# Mutations in a minibinder against a CHRD domain-containing protein

The starting design was a 69-residue minibinder that laid two helices against a CHRD domain-containing protein from a Gemmatimonadota bacterium. All structures and outcomes described here were computed, and none rests on a binding measurement.

Target: MRTALLTATLAGLALVAPAAAQTPSQPTPRKRVPNQPAPRRSGPHEVFVAVLSGAYEVPAVETHATGTGELTWTGTELRYQVHVESIRDVTGAYVHIGRAGAAAPAVADLFEGVKAGPVSGLLARGTLTRAQLHETTVARLLRALRDDNAYVTVHTLARRGGALRGQLRVQPIMASR

Starting design: MKLKLTKEQKKFFIKFYKSQGRDMKKLHKARLKQMKKKGASKKEIQRAKRAHKYFMKFIQKMIKEGKKA

Modelled complex:
Amino acid sequence: MRTALLTATLAGLALVAPAAAQTPSQPTPRKRVPNQPAPRRSGPHEVFVAVLSGAYEVPAVETHATGTGELTWTGTELRYQVHVESIRDVTGAYVHIGRAGAAAPAVADLFEGVKAGPVSGLLARGTLTRAQLHETTVARLLRALRDDNAYVTVHTLARRGGALRGQLRVQPIMASR
Amino acid sequence: MKLKLTKEQKKFFIKFYKSQGRDMKKLHKARLKQMKKKGASKKEIQRAKRAHKYFMKFIQKMIKEGKKA
Repeated sequence: MRTALLTATLAGLALVAPAAAQTPSQPTPRKRVPNQPAPRRSGPHEVFVAVLSGAYEVPAVETHATGTGELTWTGTELRYQVHVESIRDVTGAYVHIGRAGAAAPAVADLFEGVKAGPVSGLLARGTLTRAQLHETTVARLLRALRDDNAYVTVHTLARRGGALRGQLRVQPIMASR
Repeated sequence: MKLKLTKEQKKFFIKFYKSQGRDMKKLHKARLKQMKKKGASKKEIQRAKRAHKYFMKFIQKMIKEGKKA
């Protein structure tokens, strides 16, 4: 029936990550004149994906809303995107360091503001900056991601403590080349 | 949006959602045990059960979509 996740996350963005994280499926994007090993343009990305649900919240939240959170380590930066479906009045999205079922303070802001009314599709995307981090570093967060010790939350006016939650899981690196 | 997945991407997509389902089953069982031990109300327990049901329906849907992609 609904292919909302495919359109919101996997169908629109593929299984791996945002466009920056996807290895080229196009052979012609750039010039190859210097056959120089361009650092950072190649090399595998590490992708971490969370399936967002009220069922992961503590305590559980009964909702039809769903979403995904993706963090991608490019070798030099952490990129993120958050997609949601069937949710209203979003007030924030955050990363926390902690195990499934734990309650921990947010260590990164992925979205802050108010999107009043229904929200469907892309909620937020970008590259984590220092201003978005709270008492942590990219290195510490990346270590937590690799240890299954990080999760994403999405908050709403009706559920200021959190409406959706999901543990970020490392994805096996697909052969990007 | 129409997405074509390679055979390997399809396997990964399906495996990923299956693992999410297994993890939620473990979490739900542990949560119900803890809630009953703490004397959670019937309403709270029912809310947790409905949230679990919605999630498992979503997981099943995603696995089916992966097989069709």

On the binder's first helix, Phe16 lay against target Val49, Val51 and Gln171, while Asp23 paired with target Arg169. Binder Met24, Leu27 and Arg31 followed the target surface from Ala55 to Ala60. The second helix covered the target's Ala55 and its Glu62–His64 loop. A script chose the mutations, and each trial was compared with the current lead, initially the starting design.

## Trial 1

Three binder mutations came together: methionine 1 to phenylalanine, phenylalanine 12 to asparagine and lysine 61 to aspartate. Terminal Met1 had no stable contact, first-helix Phe12 touched target Gln171, Pro172 and Met174, and second-helix Lys61 grazed target Arg2.

The calculation showed no real preference, and the lead stood. Phe1 reached target Thr7, Asp61 formed a salt bridge with Arg2, and Asn12 kept only Met174. Gains and losses may have cancelled.

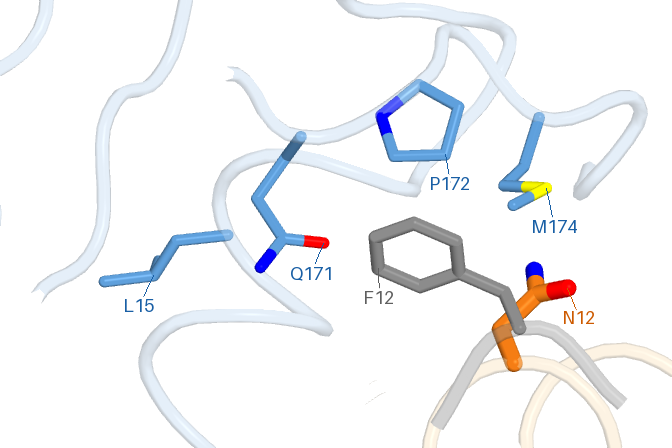
Phenylalanine 12 to asparagine near target Gln171, Pro172 and Met174, with the old side chain gray, the new one orange and target residues blue. The close-ups each come from a single predicted structure, whose polar contacts are dashed; the discussion ignores those that don't recur across predictions.

## Trial 2

Binder aspartate 23, the first-helix partner of target Arg169, was changed to asparagine.

This was strongly disfavored by the calculation and was dropped. The binder could no longer be placed reliably. Asparagine has nearly the same shape but is neutral, suggesting that negative charge near Arg169 mattered.

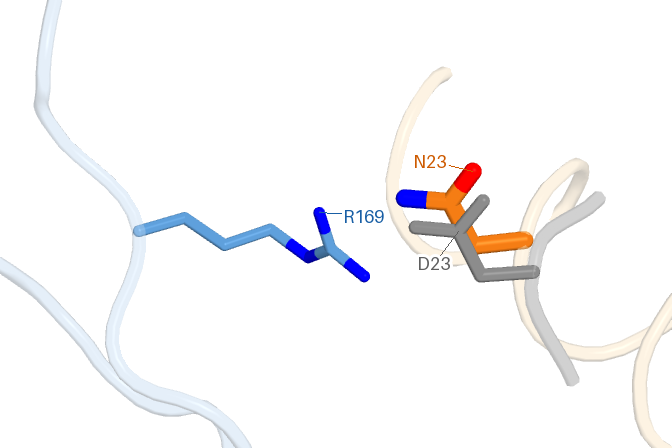
Aspartate 23 to asparagine beside target Arg169.

## Trial 3

Binder phenylalanine 12, resting on target Gln171, Pro172 and Met174, was changed to leucine.

The mutation was expected neither to help nor to hurt, so Phe12 stayed. Leucine touched target Ile173 instead, and binder Leu5 met target Leu10. This position apparently did not require a ring.

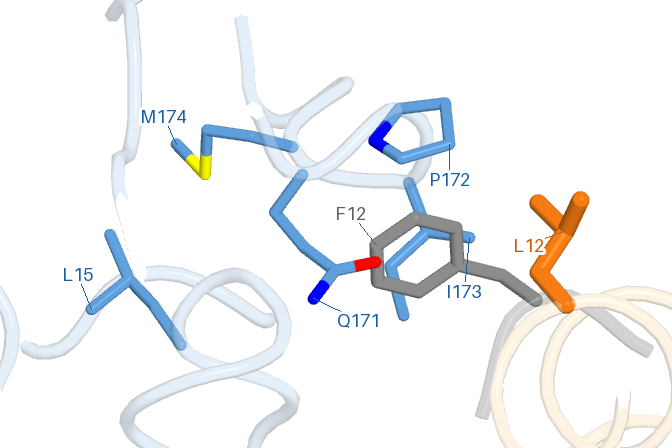
Phenylalanine 12 to leucine near target Gln171, Pro172, Ile173 and Met174.

## Trial 4

In the binder's second helix, phenylalanine 58 was changed to histidine. Its ring had contacted target Leu5, Val51 and Thr66.

The calculation favored this variant, which became the current lead. The binder shifted, His58 kept only Thr66, and binder Glu65 left target Leu6. A more polar ring may have suited the threonine, but the contacts alone did not explain the gain.

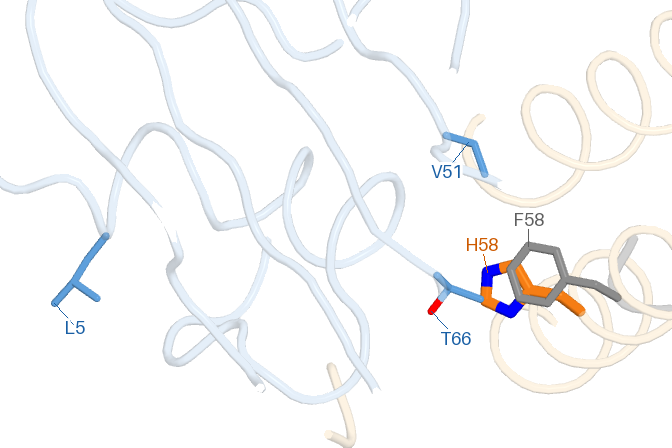
Phenylalanine 58 to histidine near target Leu5, Val51 and Thr66.

## Trial 5

Binder phenylalanine 55, which lay against target Ser53, Ala55 and Tyr56 from the second helix, was changed to histidine.

This was expected to hurt badly and was not kept. No dependable binding arrangement emerged. With these neighbors, a smaller polar ring may have failed to make up for the lost hydrophobic packing.

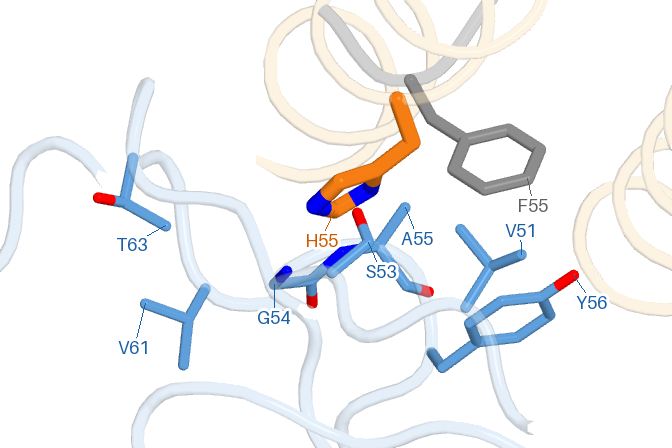
Phenylalanine 55 to histidine near target Ser53, Ala55 and Tyr56, with the variant laid onto the earlier design's pose.

## Trial 6

Binder alanine 51, whose methyl group touched target Ala55 from the second helix, was changed to leucine.

The calculation disfavored leucine by a wide margin, and alanine remained. The binder's placement became uncertain, probably because the helix approached the target too closely here for a branched side chain.

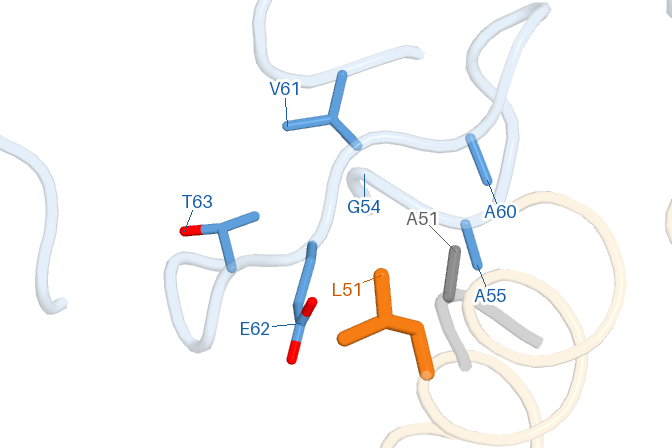
Alanine 51 to leucine near target Ala55, Ala60, Val61 and Glu62.

## Trial 7

Binder alanine 51, facing target Ala55, was next changed to arginine.

A large penalty was predicted, leaving the lead unchanged. Again the complex could not be modelled with confidence, although arginine is flexible and might have paired with target Glu62. Similar results for hydrophobic and charged replacements pointed to size.

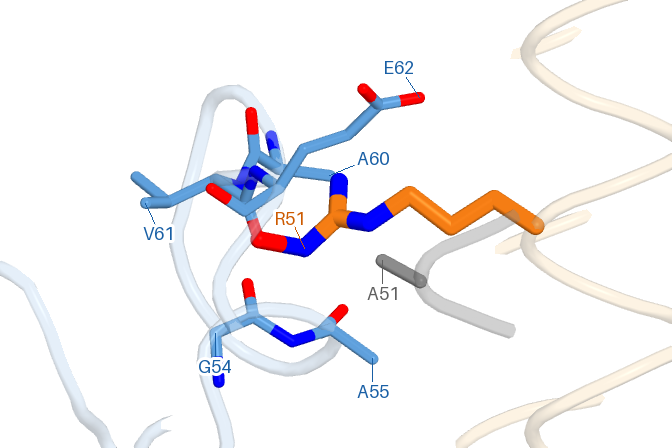
Alanine 51 to arginine near target Ala55, Ala60, Val61 and Glu62.

## Trial 8

This trial changed binder leucine 3 to tryptophan, leucine 27 to tyrosine and alanine 51 to methionine. In the current lead, Leu3 lay in a loop without lasting contacts, first-helix Leu27 touched target Tyr56, and Ala51 touched target Ala55.

The combination was heavily disfavored and was discarded. It gave no trustworthy pose. Crowding at position 51 would fit the preceding trials, but the individual effects could not be separated.

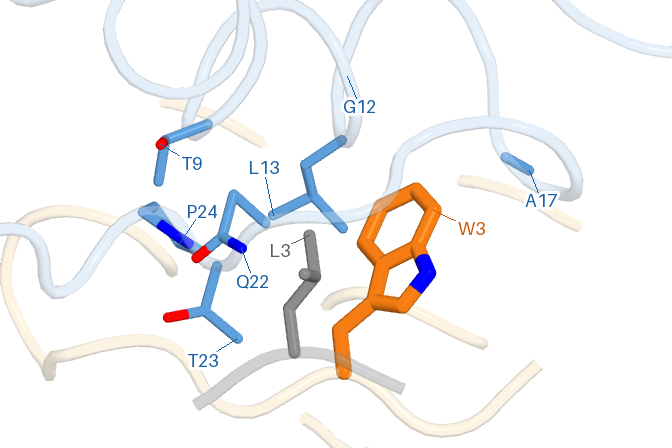
Leucine 3 to tryptophan near target Thr9, Gly12 and Leu13, with the variant laid onto the earlier design's pose.

## Trial 9

Binder phenylalanine 16, set against target Val49, Val51 and Gln171, was changed to threonine.

The mutation was expected to hurt, and Phe16 was retained. In a shifted pose, threonine touched Val49 and hydrogen-bonded to Gln171 but lost Val51. That bond apparently could not replace a broad ring covering the valines of the target's strand.

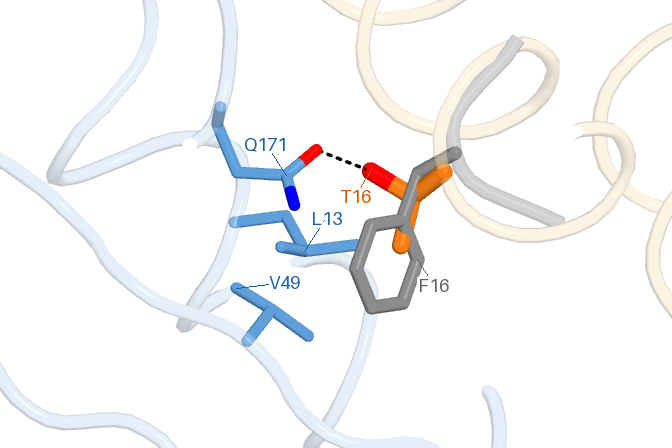
Phenylalanine 16 to threonine near target Leu13, Val49 and Gln171, with the old binder laid onto the new pose.

## Trial 10

Binder arginine 47, in the second helix, was changed to tryptophan. It had only brushed target Ala60 and Glu62.

The calculation strongly disfavored tryptophan, so the lead stood. Trp47 merely skimmed Glu62, the binder moved, and its Arg31 lost a hydrogen bond to the backbone of target Glu57. Added bulk or lost positive charge beside this acidic loop may have been responsible.

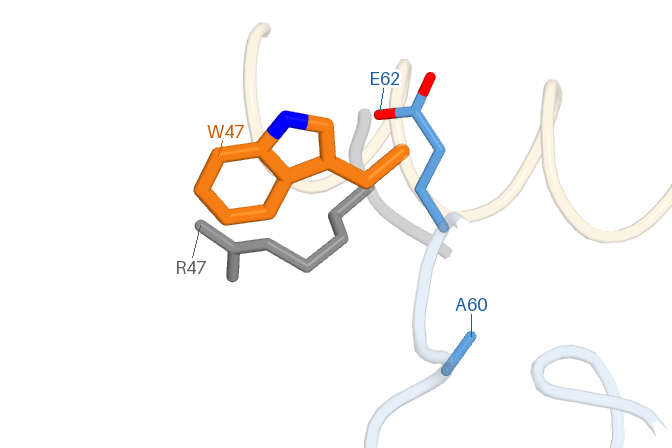
Arginine 47 to tryptophan beside target Ala60 and Glu62.

## Trial 11

Binder aspartate 23, salt-bridged to target Arg169, was changed to glutamate.

This was expected to help and was carried forward with His58. Yet Glu23 made no persistent target contact, and in the shifted pose binder Arg31 lost its bond to target Glu57. The contacts left the gain unexplained. Together with the asparagine result, it suggested that charge mattered more than this particular salt bridge.

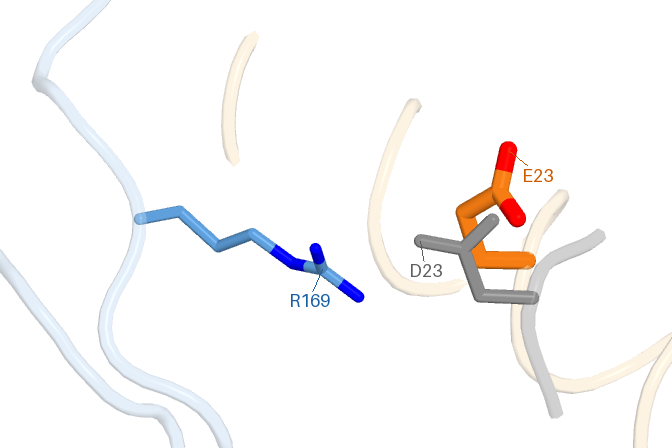
Aspartate 23 to glutamate beside target Arg169.

## Trial 12

Binder leucine 27, in contact with target Tyr56, was changed to phenylalanine.

Phenylalanine was favored by the calculation and joined the current lead. It kept Tyr56 and reached target Ala100 and Gly101. As the pose shifted, binder Arg31 regained its bond to target Glu57, while binder Gln20 lost one to Tyr56. The larger ring probably filled space between the tyrosine and the neighboring loop.

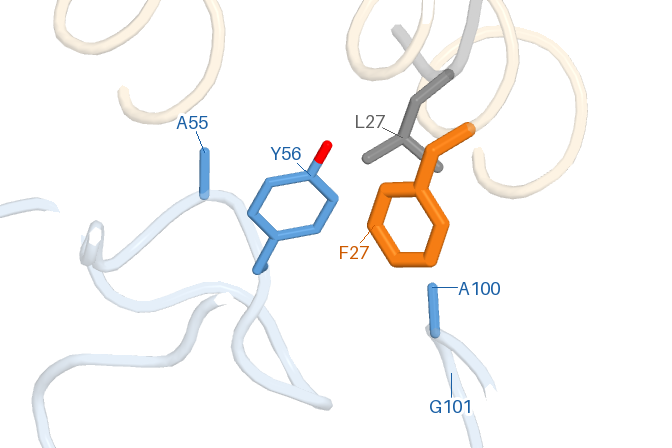
Leucine 27 to phenylalanine near target Ala55, Tyr56, Ala100 and Gly101.

## Trial 13

Binder arginine 50, which formed a salt bridge with target Glu62 from the second helix, was changed to histidine.

The predicted outcome was essentially unchanged, and Arg50 stayed. Histidine lay against Glu62 and hydrogen-bonded to it, suggesting that a polar partner was sufficient here.

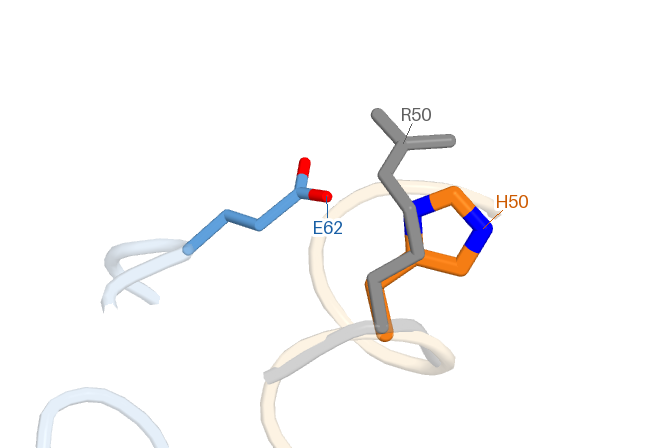
Arginine 50 to histidine beside target Glu62.

## Trial 14

Binder tyrosine 17 was changed to tryptophan, glutamine 20 to glutamate and phenylalanine 55 to histidine. First-helix Tyr17 and Gln20 both touched target Val51, while Phe55 covered target Val51, Ser53, Ala55 and Tyr56.

The calculation favored the set, which became the current lead. Trp17 kept Val51 and added target Thr9. Glu20 hydrogen-bonded to Tyr56 and formed a salt bridge with target Arg169, which binder Glu23 now touched as well. His55 hydrogen-bonded to Ser53 and still contacted Tyr56.

No single mutation could be credited. Because His55 had been strongly disfavored alone in an earlier lead, its companions or the intervening mutations may have accommodated it or outweighed its cost.

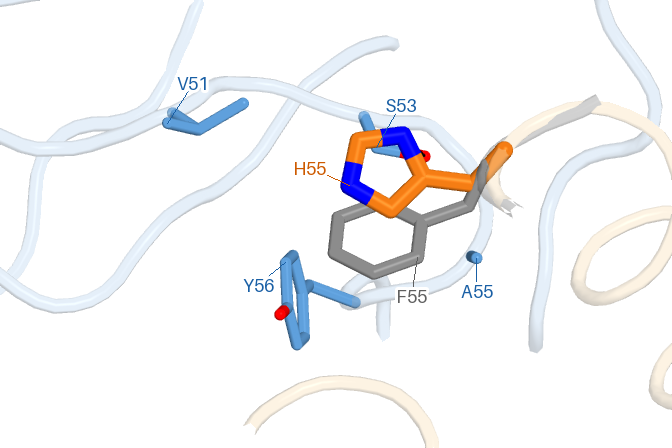
Phenylalanine 55 to histidine near target Val51, Ser53, Ala55 and Tyr56.

## Trial 15

Binder tyrosine 54 was changed to glutamine. It had lain along target Glu62, Thr63 and His64, hydrogen-bonding to Glu62.

The variant was neither favored nor disfavored, and Tyr54 was kept. Glutamine hydrogen-bonded to His64 and the Thr63 backbone, while binder His55 lost contact with target Tyr56. The new polar bonds may have offset the lost packing.

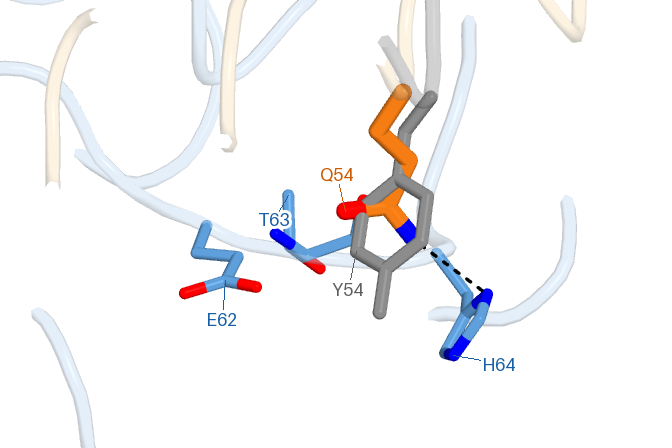
Tyrosine 54 to glutamine beside target Glu62, Thr63 and His64.

## The final design and the target's preferences

The best design came from trial 14 and carried Trp17, Glu20, Glu23, Phe27, His55 and His58. The calculation strongly favored it over the start and modelled its interface with confidence.

Final design: MKLKLTKEQKKFFIKFWKSEGREMKKFHKARLKQMKKKGASKKEIQRAKRAHKYHMKHIQKMIKEGKKA

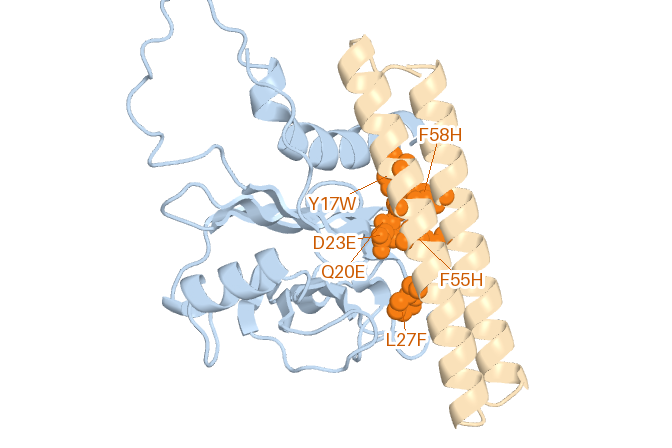
The final complex, with the target pale blue, the binder pale orange and side chains that differ from the start shown as orange spheres.

The predictions favored phenylalanine at binder position 16, over target Val49 and Val51, and at 27, between target Tyr56 and the Ala100–Gly101 loop. They also favored an acidic residue at 23, preferably glutamate, near target Arg169, and histidine at 58 beside target Thr66. Trp17, Glu20 and His55 were supported only as a group.

Binder positions 12, 50 and 54 tolerated the substitutions tried, with 50 and 54 keeping polar bonds to the target's Glu62–His64 loop. The predictions argued against enlarging binder Ala51 opposite target Ala55, neutralizing position 23, shrinking Phe16, replacing Arg47 with tryptophan, or introducing His55 alone.